The target was a bacterial protein of the RidA family. Its site lay along a run of strands, flanked by a helix and several loops.

Target sequence: MAGQIAEDTTQDIRGQTREVLGHIDRLLAEANSDKAHLLSVQIYISDLANFEGMNAEWDAWVAPGNTPPRATVEAKLADPALLVEIVVVAAQRS

Starting minibinder: HSEEVEESFDEVPDAVVIGFTNPRFAEAFRRAVEEKAREAAEKGRAGITIEEYLRAAEEAFRESGAEEFEVTFYFRHDGERRRKIYRFRSQ

All structures and binding outcomes here were computed; none was measured.

At the start, the binder's first strand paired with the target's last, binder Val16 and Ile18 making backbone hydrogen bonds to target Val88, Ala90 and Gln92. Every swap was made in the binder, beginning with this design as the running best.

## Round 1

In the Pro13Leu, Phe29Val, Tyr74Trp and Arg76Leu variant, the predicted hold on the target was far weaker. No reliable bound structure emerged. Binder Phe29 had rested on target Val89, and Tyr74 on target Leu27 and Ala31. Resizing either could have spoiled the fit.

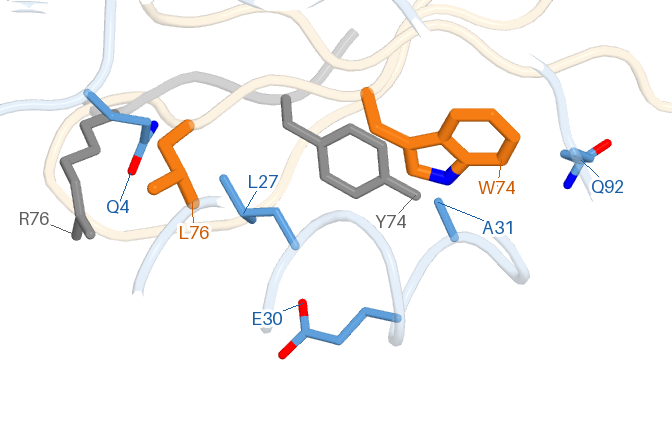
Tyr74Trp and Arg76Leu near target Gln4, Leu27 and Ala31, with old side chains gray, new ones orange and target residues blue. Each close-up shows one of several predicted models, with close polar atoms joined by dashes; the discussion ignores those that don't recur across predictions.

## Round 2

With Val17Asp, Phe29Val, Ala46Glu and Arg81Asn in place, predicted binding fell sharply. The complex could not be modelled with confidence. Binder Val17 had lain against target Ala31 and Gln92, where a partly buried charge might be costly, and Asn could not keep Arg81's salt bridge to target Glu30.

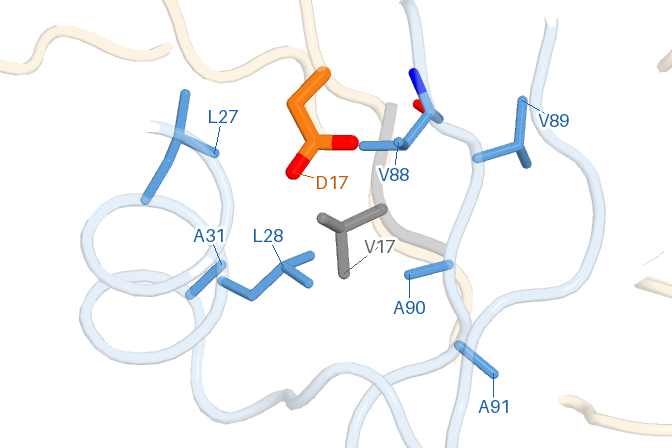
Val17Asp near target Leu27, Ala31 and Ala90, overlaid on the earlier pose.

## Round 3

The binder bearing Val12Leu and Arg30Gln underperformed the running best in prediction. Leu12 reached target Ala2, and Gln30 added target Ser40 to its contact with Pro69, while binder Val17 left target Ala31. These mixed changes did not clearly explain the decline.

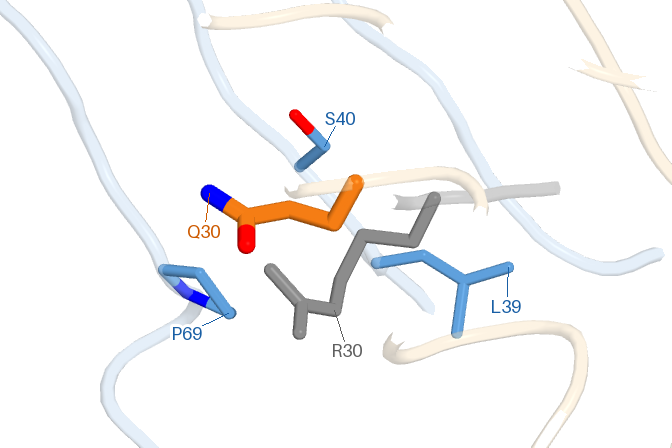
Arg30Gln beside target Leu39, Ser40 and Pro69.

## Round 4

In the Phe29Ala variant, the modelled hold was far weaker. No dependable pose was found. This lone swap removed the ring that had covered target Val89, suggesting that its hydrophobic bulk supported the interface, the binder's own fold, or both.

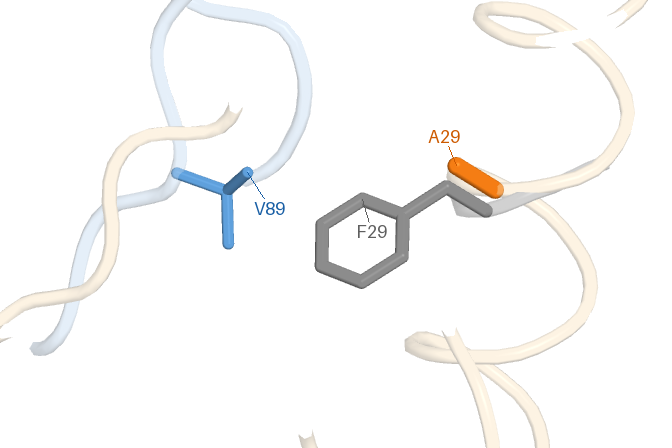
Phe29Ala beside target Val89, overlaid on the earlier pose.

## Round 5

With Gly19Ser, Ala37Asp, Ala41Tyr and Tyr74Leu in place, computed binding fell steeply. The binder's placement became uncertain. Of the replaced residues, only Tyr74 had made substantial contact, with target Leu27 and Ala31, but its share of the loss could not be separated.

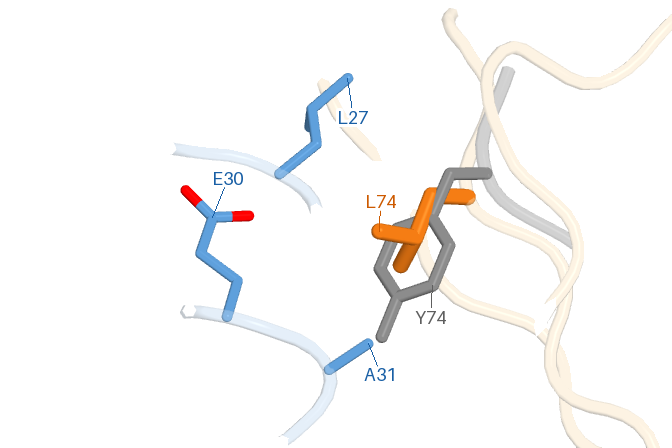
Tyr74Leu beside target Leu27, Glu30 and Ala31.

## Round 6

The binder bearing Val12Arg and Ala46Arg was predicted to far outperform the running best, and replaced it. Binder Ala46 had met only target Tyr44. Arg46 also lay against target Ala75, hydrogen-bonded to the Lys76 backbone and formed a salt bridge with Glu85, a setting suited to a long side chain with a positive tip. Arg12 newly touched target Ala2, so either swap could have contributed.

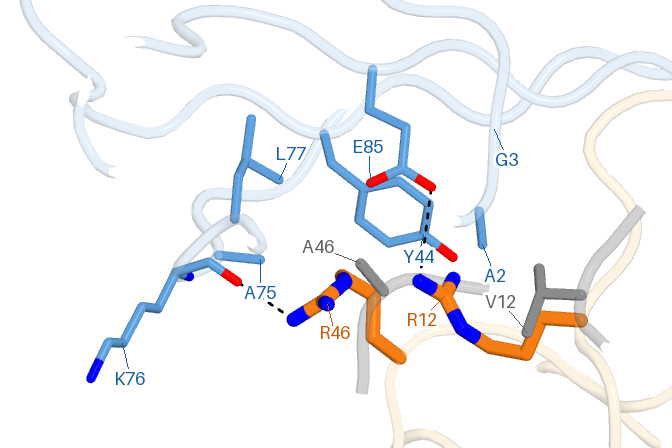
Ala46Arg and Val12Arg with target Ala2, Tyr44, Ala75, Lys76 and Glu85.

## Round 7

In the Tyr74Ile variant, the predicted hold was weaker. Ile74 kept target Leu27 but no longer reached Ala31, and binder Ala15 lost touch with that leucine. The longer, flat tyrosine probably covered this face of the target helix better.

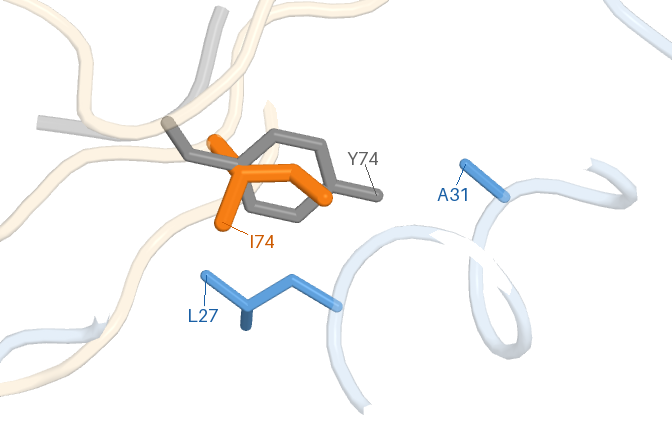
Tyr74Ile beside target Leu27 and Ala31.

## Round 8

With Asp14Leu and Val16Ile in place, modelled binding fell. Leu14 still touched target Gln4 but lost the hydrogen bond to it and the contact with Gly3. Ile16 preserved the strand pairing, making the loss of polarity at position 14 a plausible, unproven cause.

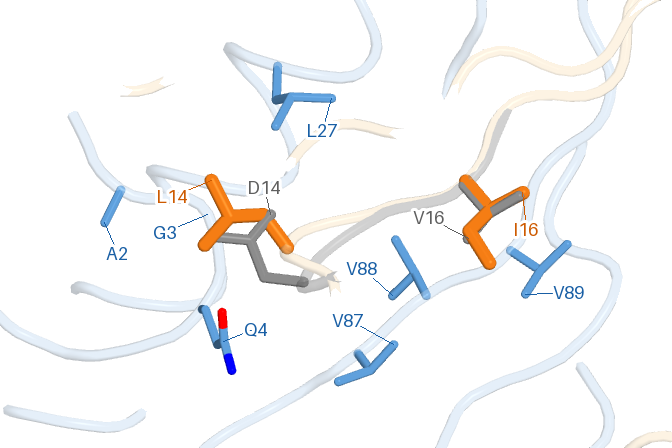
Asp14Leu and Val16Ile near target Gly3, Gln4, Val88 and Val89.

## Round 9

The binder bearing Arg46Gly fell far short of the running best in prediction. Gly46 made a backbone hydrogen bond with target Lys76, but the packing against Tyr44 and Ala75 and the salt bridge to Glu85 vanished. This single swap pointed to Arg46 as a major source of the gain in round 6.

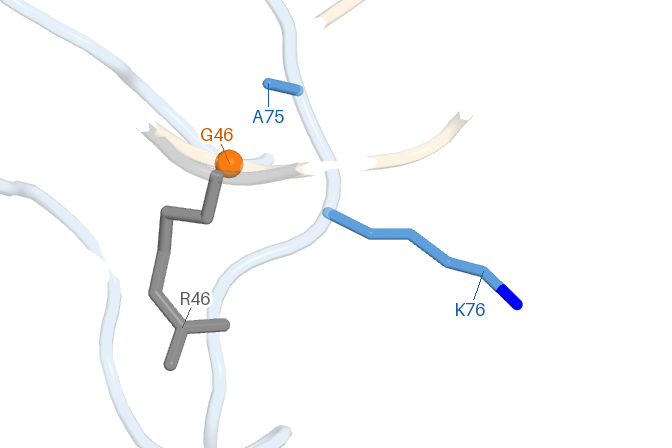
Arg46Gly near target Ala75 and Lys76, with the old binder overlaid on the new pose.

## Round 10

In the Phe29Leu and Tyr74Glu variant, the computed hold was far weaker. No credible complex emerged. Both aromatic rings had covered nonpolar target residues: Leu29 may have been too small over Val89, and Glu74 too polar for Leu27 and Ala31.

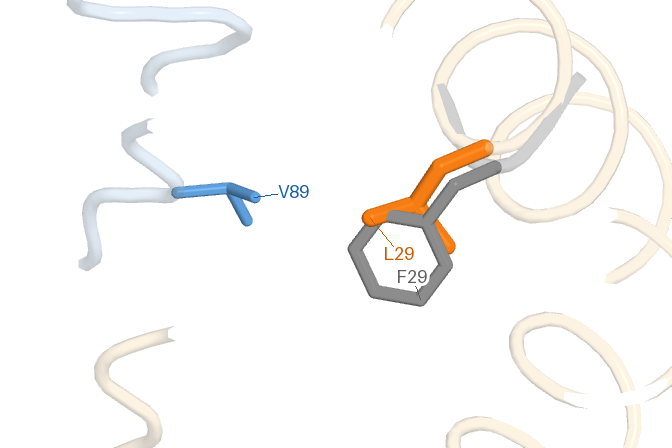
Phe29Leu beside target Val89, overlaid on the earlier pose.

## Round 11

With Arg46Glu and Glu70Thr in place, predicted binding dropped sharply. Glu46 still lay on target Tyr44 and Ala75 but lost the bonds to Lys76 and Glu85, whose charge it would tend to repel. Binder Glu70 had only grazed target Gln92, so the charge reversal was the likelier cause.

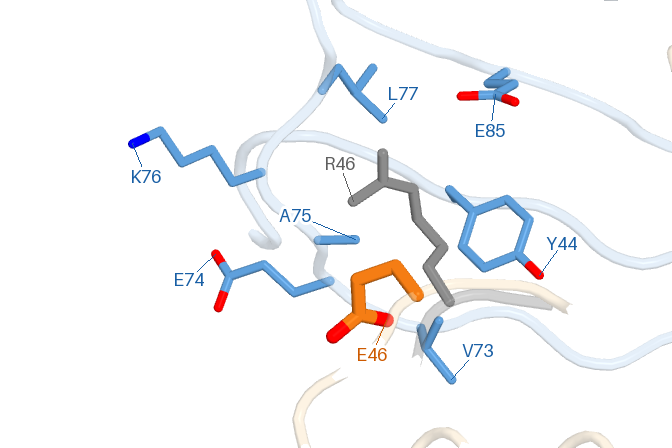
Arg46Glu among target Tyr44, Ala75, Lys76 and Glu85.

## Round 12

The binder bearing Asp14Ser outperformed the running best in prediction and was carried forward. Ser14 kept the contacts with target Gly3 and Gln4, including the hydrogen bond, and added backbone hydrogen bonds to target Ala2 and Val88. A small, neutral polar side chain probably let the strand settle closer and extend its pairing.

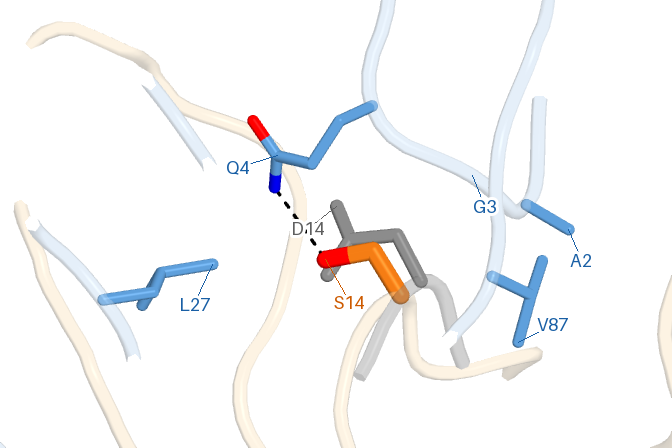
Asp14Ser beside target Ala2, Gly3 and Gln4.

## Round 13

In the Val16Met, Gly19Ile, Arg46Ser and His77Lys variant, the modelled hold was far weaker. The binder found no convincing position. Ser46 was too short and lacked the charge to replace Arg46 at target Glu85, while Met16 may have disturbed the strand beside target Val89.

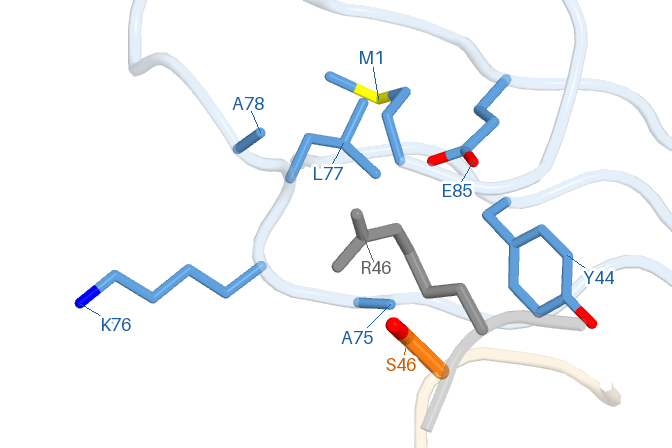
Arg46Ser near target Tyr44, Lys76 and Glu85, overlaid on the earlier pose.

## Round 14

With Ser14Glu, Arg46Leu, Glu51Ala and Tyr74Ile in place, computed binding fell heavily. Glu14 lost the backbone bonds to target Ala2 and Val88, and Ile74 again missed target Ala31. Leu46 retained target Tyr44 and Ala75 but made no polar bonds, consistent with this position needing more than packing.

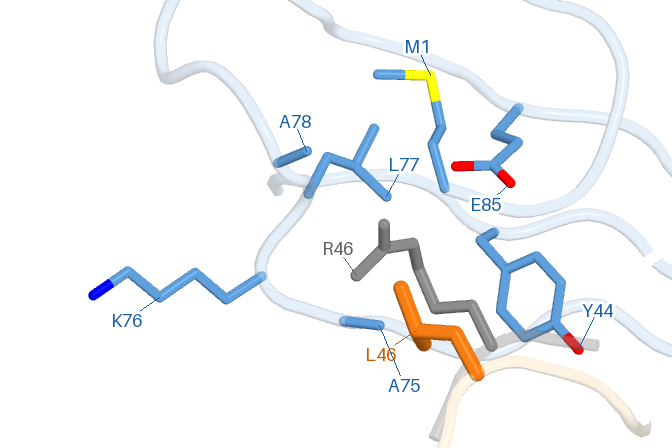
Arg46Leu among target Tyr44, Ala75, Lys76 and Glu85.

## Round 15

The binder bearing Ala15Val, Gly19Arg, Phe20Pro and Ala41Glu was predicted to outperform the running best, and took its place. Val15 added target Val88 to its contact with Leu27, plausibly filling that nonpolar space better. Arg19 and Pro20 settled against target Gln92, while Glu41 made no lasting contact. Binder Tyr74 also gained a hydrogen bond to the target Leu27 backbone. No swap could be credited alone.

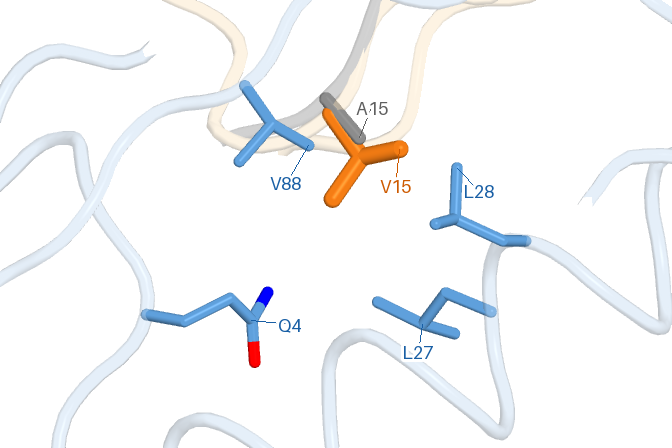
Ala15Val beside target Leu27, Leu28 and Val88.

## Round 16

In the Arg12Glu and Glu70Val variant, the predicted hold was weaker. Glu12 only brushed target Met1 and Ala2, and Val70 lost a faint contact with target Gln92. Binder Arg46 and Arg81 lost their salt bridges to target Glu85 and Glu7, so the cost may have been partly indirect.

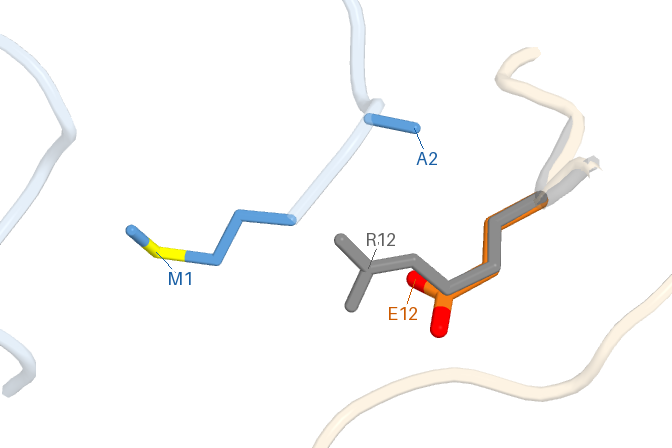
Arg12Glu near target Met1 and Ala2.

## Round 17

With Ser14Asp, Val16Phe, Tyr74Ile and Lys84Phe in place, modelled binding fell sharply. No trustworthy pose remained. Asp14 and Ile74 had each fared worse than the residues they replaced here, and bulky Phe16 may have crowded the strand pairing at target Val88 and Ala90.

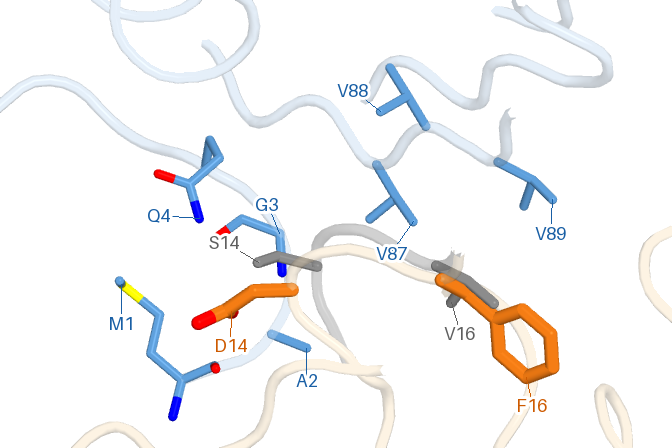
Ser14Asp and Val16Phe near target Gln4, Val88 and Val89, overlaid on the earlier pose.

## The final design

The overall best came from round 15 and carried Val12Arg, Asp14Ser, Ala15Val, Gly19Arg, Phe20Pro, Ala41Glu and Ala46Arg. It was predicted to bind far better than the start, with a confidently modelled interface.

Final sequence: HSEEVEESFDERPSVVVIRPTNPRFAEAFRRAVEEKAREAEEKGRRGITIEEYLRAAEEAFRESGAEEFEVTFYFRHDGERRRKIYRFRSQ

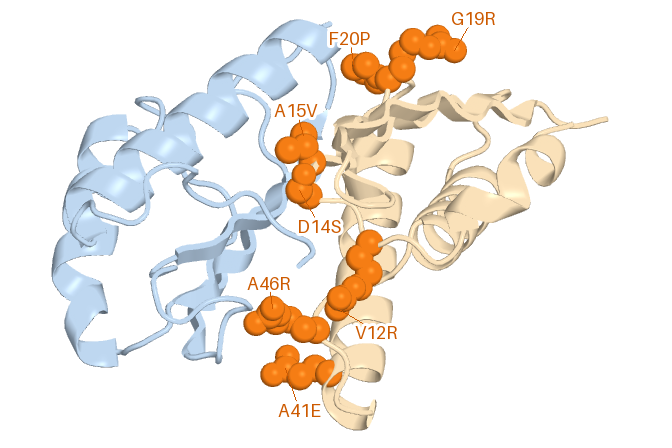
The final complex, with the target pale blue, the binder pale orange and side chains that differ from the start as orange spheres.

## What the target wanted

The predictions favored a binder strand paired with target Val88 through Gln92. Small, polar Ser suited binder position 14, beside target Gln4. Compact hydrophobic residues followed, Val at 15 to 17 and Ile at 18, though none of these was tested alone.

Around that strand, the models favored Arg at binder position 46, long enough to cross target Tyr44 and Ala75 and charged to meet Glu85. They also favored Phe29 over target Val89, and Tyr74 over target Leu27 and Ala31.

The swaps to avoid, on the clearest evidence, were removing the side chain at binder position 46 and replacing the rings at 29 or 74 with smaller side chains. Variants with an acidic or purely hydrophobic residue in place of Arg46, a larger residue at 14 or 16, or Asp at 17 also had weaker predicted binding, though always alongside other swaps.